The target is ribulose-5-phosphate 4-epimerase from Gammaproteobacteria.

Target sequence: MTEQQLREEMVQIGASLFSRGYATGSAGNLSLLLPDGNLLATPTGACLGELQAQRLSVVTLQGEWISGDKPSKEVTFHRAVYLHNPACKAIVTCTATI

Starting minibinder sequence: HRTITPVIIIEERPDPDNPNNAIVTARAYVYDDGRLAGYRARTLRIRKGVRRAVRITVDLRTDPDMQVTADLGLLVN

Modelled complex:
């Protein structure tokens, strides 16, 4: 898939998770591996139901913020997973308090 | 208050028997207040270009009547 297609997919995934109640407010995070090897990630404080494809964060696996809004702090955890697991293509983190 | 945190990791590798497929593993780790309380993995063969629905249900060791379910739409190129 192209980078633009992956951006649109992340928006759709976030909207689906939000409508199902898996994430509220800024409680959840998503990341996807881009074709160029960088990460597409949800920005810090972003609502998963209101993601904007052009504002999604791009970071390198080395931790450099390339473009988009400021990446979620969870990106550090996501980067570690991608670096140690070459098969990993996507990570979803949700948090609920009960 | 109690915080439940599912973390889902999607892995993909080639299907050695069929290049039109990929082998996808979805690993769900469920944390209860930061402690790992449940784990489930599903591995399936997915045809490239076709979206496949996958449901993963994880039982919690800390509460045997509680389950966490994730519904995923997986697409491989």

All structures and effects on binding described here are computed, not measured, and may be mistaken.

In round 1, what does E11K do in the binder's first strand?

Prediction: Affinity decreases. In the starting design, our baseline, E11 hydrogen-bonds to target N85 and rests against N85 and A87. With lysine, the model finds no reliable placement for the binder. Lysine reverses the charge and cannot accept a side-chain hydrogen bond, which may explain the loss.

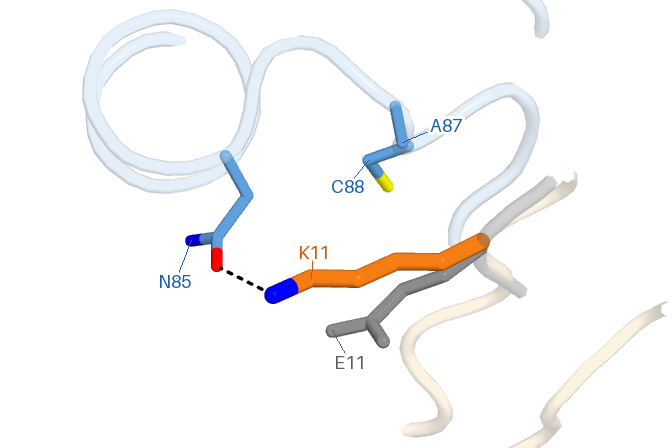
Binder substitution E11K beside target N85, A87 and C88, with the old side chain gray, the new one orange and target residues blue. Dashes in these pictures mark polar contacts in a single prediction; the discussion ignores those that don't recur across predictions.

How does round 2 fare with E11P, plus N77I at the binder's C-terminus?

Prediction: The pair underperforms in silico, and its binding mode is uncertain. Proline cannot supply E11's bond to target N85 and tends to disrupt strands. Isoleucine also replaces a polar residue touching target M1, so either change could be responsible.

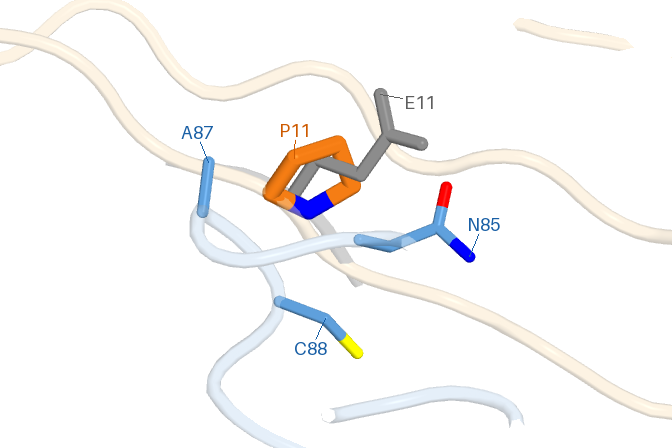
Binder substitution E11P near target N85, A87 and C88.

What happens in round 3 when I4V shortens a side chain in the first strand?

Prediction: Affinity increases greatly. Valine keeps the backbone hydrogen bond to target A96 and the contact with I98, and now also nestles against A96. Binder P6 gains contacts with target T95 and A96. Losing one carbon plausibly lets the two chains sit closer while preserving a branched, strand-friendly residue. This design becomes the baseline.

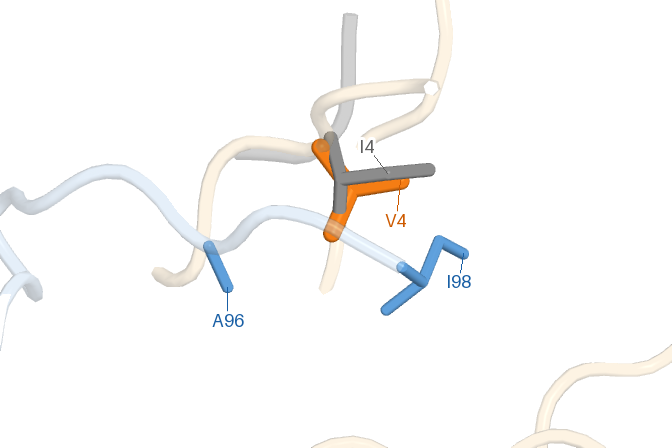
Binder substitution I4V beside target A96 and I98.

Round 4 combines V4E with the loop substitutions R51Q and L60K. What follows?

Prediction: By the model, this variant is far less likely to bind, and no dependable complex emerges. V4E puts a charge where valine meets nonpolar target A96 and I98, and L60K adds another where leucine grazes I98. R51Q removes the charge behind a salt bridge to target E9. Each is a plausible cost.

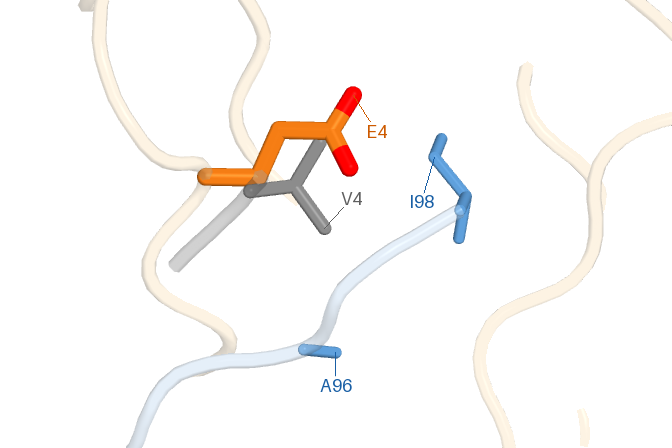
Binder substitution V4E near target A96 and I98, with the variant overlaid on the earlier design's pose.

In round 5, how do V4I, E11P and the second-strand substitution I23V compare with the baseline?

Prediction: They underperform badly in silico, leaving the binder's position unresolved. V4I undoes the gain of round 3 beside target A96, and E11P again removes the partner of target N85. Binder I23 has no consistent target contact, so the other two are likelier causes.

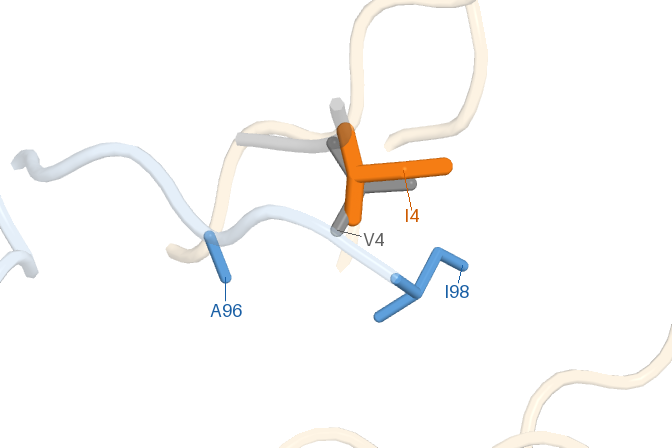
Binder substitution V4I near target A96 and I98, with the variant superimposed on the earlier design's pose.

What about round 6, with R2F and N77F at opposite ends of the binder?

Prediction: Affinity decreases. F2 retains arginine's backbone bond and contact with target I98. F77 of the binder still touches target M1, but loses the hydrogen bond that N77 makes to M1's backbone in the baseline. That polar link may matter, though R2F could also contribute.

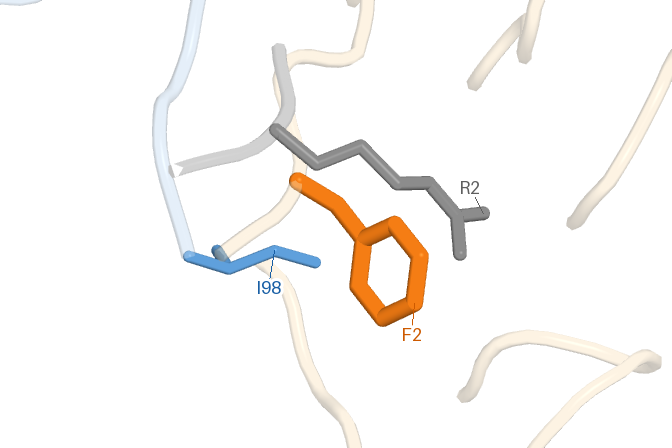
Binder substitution R2F beside target I98.

Round 7 places V4L and E11Y in the first strand. How does the design respond?

Prediction: Affinity decreases sharply, and the model cannot settle on a bound arrangement. Leucine may be too large for valine's place against target A96 and I98. Tyrosine replaces the carboxylate that bonds to target N85 with a bulky ring. Their separate effects are unknown.

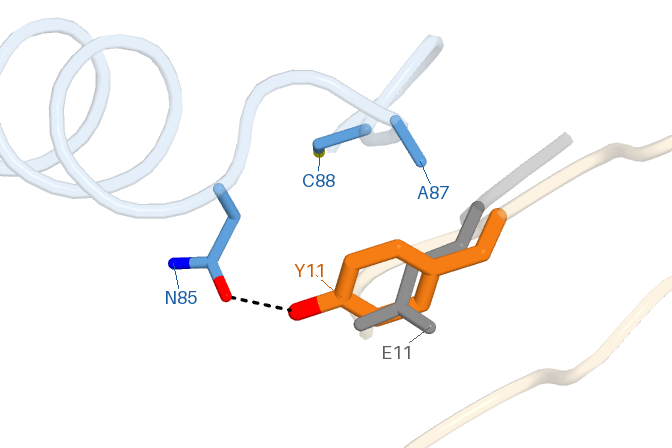
Binder substitution E11Y near target N85, A87 and C88.

What comes of H1Y at the N-terminus, with V7M and E12M in the first strand, in round 8?

Prediction: The design is much less likely to bind, by the model. Y1 touches target T97 more fully than histidine does, M7 keeps valine's contact with target F77 and adds I91, and M12 preserves the backbone bond to target A87 and the contact with K89. These contacts do not explain the drop. Losing E12's negative charge beside K89, or V7's strand-favoring shape, might contribute.

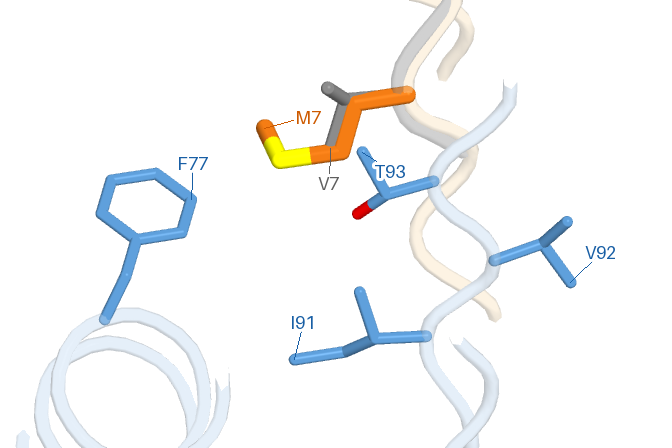
Binder substitution V7M with target F77, I91, V92 and T93.

In round 9, what is the effect of V4T, V68L in the fifth strand, and N77L?

Prediction: The combination underperforms in silico. T4 adds a hydrogen bond to the backbone of target A96 but loses valine's snug contact there. L68 meets target Y22, whereas valine skims A96 and I98. L77 gives up the hydrogen bond to target M1. Elsewhere, binder R51 gains a bond to target Q12, and binder R2 loses side-chain contact with I98. The new bonds apparently do not offset the losses.

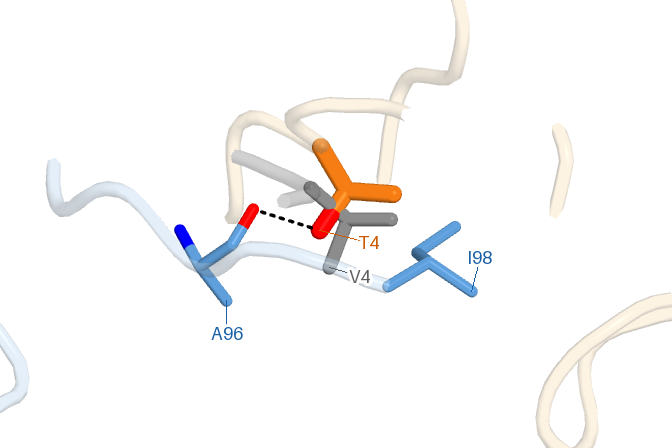
Binder substitution V4T beside target A96 and I98.

Round 10 brings I10F and E12T to the first strand and L60A to a loop. Where does affinity go?

Prediction: It decreases. F10 keeps its backbone bonds to target K89 and A90 and extends its contact from A90 to V92. Binder I8 also gains contact with V92, and R51 bonds to target Q12. However, T12 no longer touches K89, A60 loses leucine's light contact with target I98, and binder T69 loses its bond to target Y22. No single substitution can be blamed.

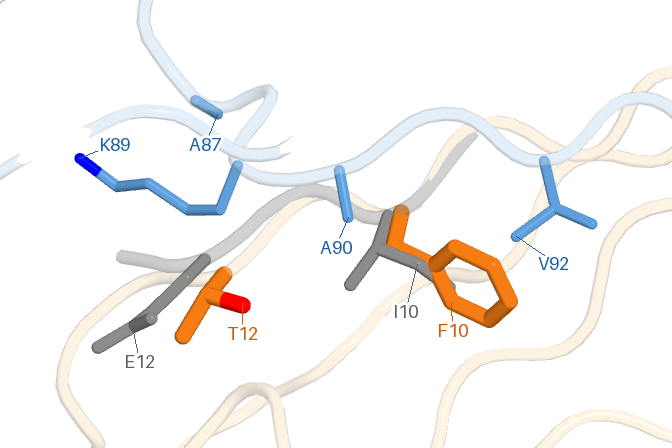
Binder substitutions I10F and E12T with target A87, K89, A90 and V92.

How do the first-strand substitutions V4I and I9P play out in round 11?

Prediction: Affinity decreases steeply, with no trustworthy bound structure. Besides restoring the less favored isoleucine beside target A96, this variant removes the side chain lying against target V81 and C88. Proline at position 9 may also distort the strand between I8 and I10, both of which pair with the target's backbone.

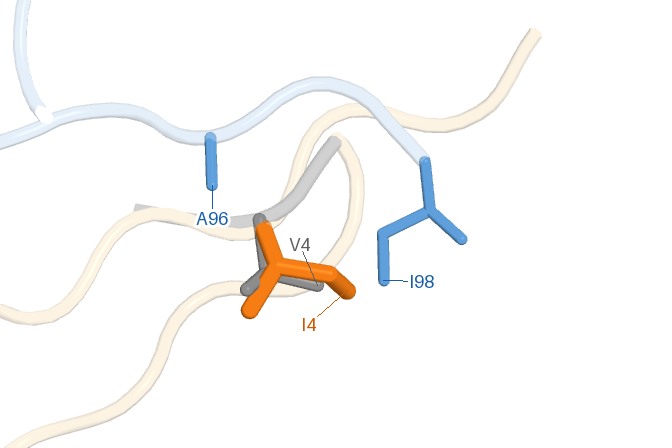
Binder substitution V4I near target A96 and I98.

In round 12, what does L75W do in the binder's C-terminal loop?

Prediction: Affinity is essentially unchanged. Tryptophan leans on target M1 just as leucine does, so the larger ring seems to be tolerated without adding anything useful. The baseline keeps L75.

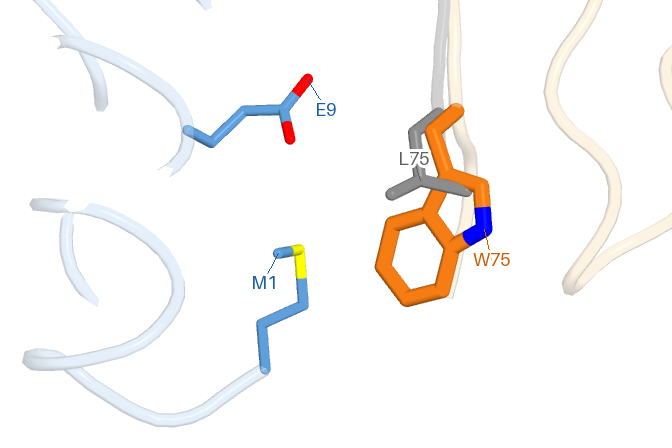
Binder substitution L75W with target M1 and E9.

And what does L75M do at the same position in round 13?

Prediction: It performs about like the baseline in silico. Methionine only brushes target M1 and E9, where leucine has firmer contact with M1. Three different hydrophobic side chains fare alike, suggesting that the exact fit here matters little.

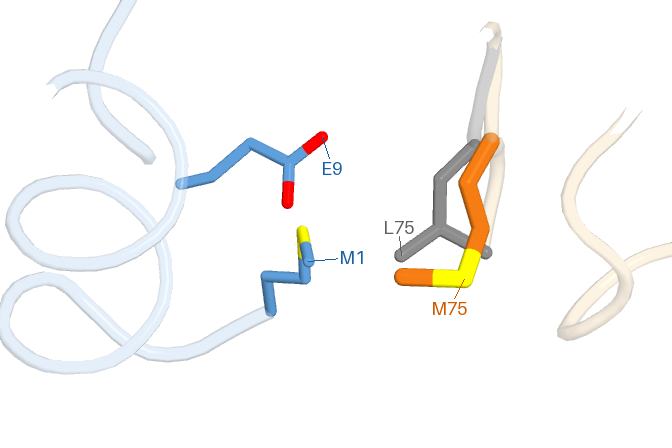
Binder substitution L75M with target M1 and E9.

Round 14 joins H1R with T57D in the fourth strand and D65N in a loop. What is the result?

Prediction: By the model, the design is more likely to bind. R1 lies against target T97, where histidine only skims T97 and I98. Binder positions 57 and 65 have no consistent target contact before or after. Arginine's longer reach may help, but Y1 also touches T97 in the poorer design of round 8, and indirect effects of the other two changes remain possible. All three enter the baseline.

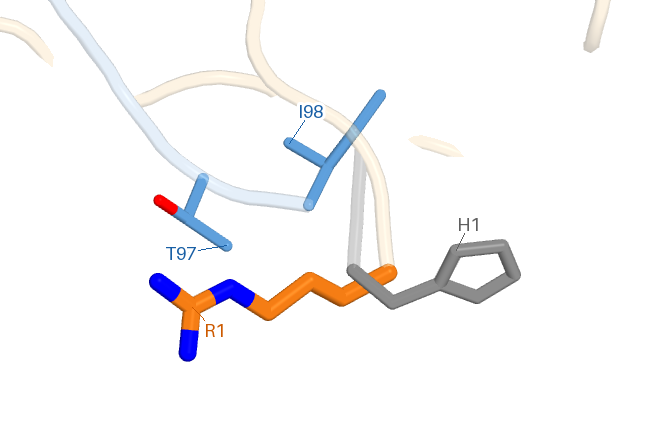
Binder substitution H1R beside target T97 and I98.

What does the first-strand charge reversal R13E do in round 15?

Prediction: Affinity holds roughly steady. Both side chains touch target A87, which has no charge to favor either one. The baseline keeps R13.

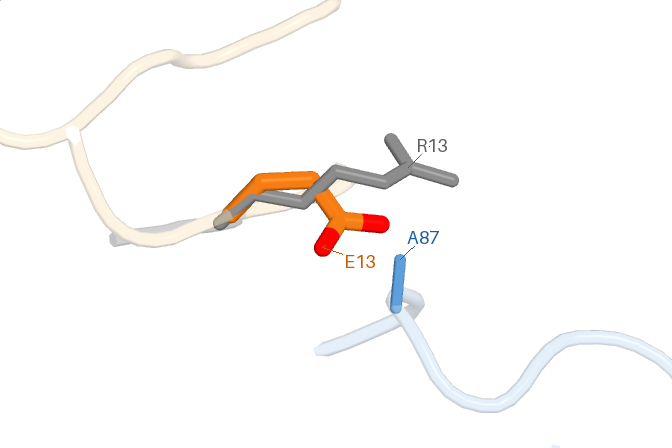
Binder substitution R13E beside target A87.

In round 16, how does the design fare with P6L in the first strand and A70I in the fifth?

Prediction: It outperforms the baseline in silico. L6 keeps proline's backbone bond to target C94 and its contacts with C94, T95 and A96. I70 presses against target Y22, which alanine hardly reaches. Leucine may make a more regular strand, and isoleucine may cover more of the aromatic ring, but neither is tested alone. The gain comes even though binder D71 loses its salt bridge to target R20, leaving a backbone hydrogen bond there. Both substitutions are kept.

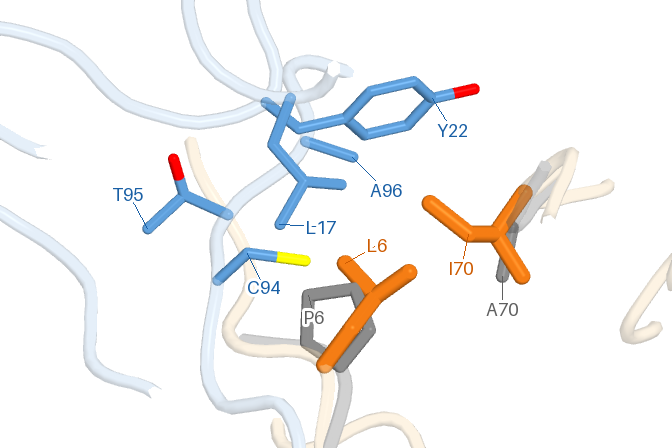
Binder substitutions P6L and A70I with target L17, Y22, C94, T95 and A96.

This is the best design overall. It carries H1R, I4V, P6L, T57D, D65N and A70I, and its predicted affinity is far higher than that of the start, with a confidently modelled interface.

Final minibinder sequence: RRTVTLVIIIEERPDPDNPNNAIVTARAYVYDDGRLAGYRARTLRIRKGVRRAVRIDVDLRTDPNMQVTIDLGLLVN

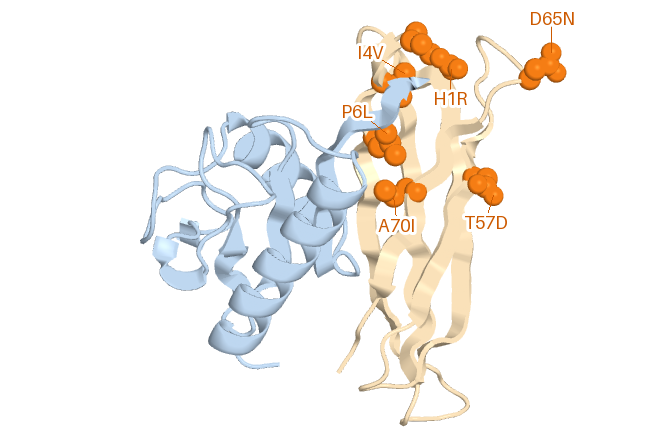
The final complex, with the target pale blue, the binder pale orange and side chains that differ from the start as orange spheres.

The predictions favor a binder strand that pairs along target A87 to I98, using backbone hydrogen bonds from binder positions 2, 4, 6, 8, 10 and 12. The clearest side-chain preference is small, nonpolar valine at position 4, against target A96 and I98. Hydrophobic residues at binder positions 6 to 10 cover target C94, F77, V92, V81 and A90. At position 11, glutamate bonding to target N85 beats lysine, and every variant that replaces it fares worse.

With less direct evidence, the predictions favor binder R1 at target T97, L6 at C94 and I70 at Y22, along with keeping E12 beside K89, R51 opposite E9 and polar N77 near M1. Binder positions 13 and 75 tolerate the changes tried. They argue against larger or polar side chains at position 4 and prolines at 9 or 11, although most of these are tested only alongside other substitutions.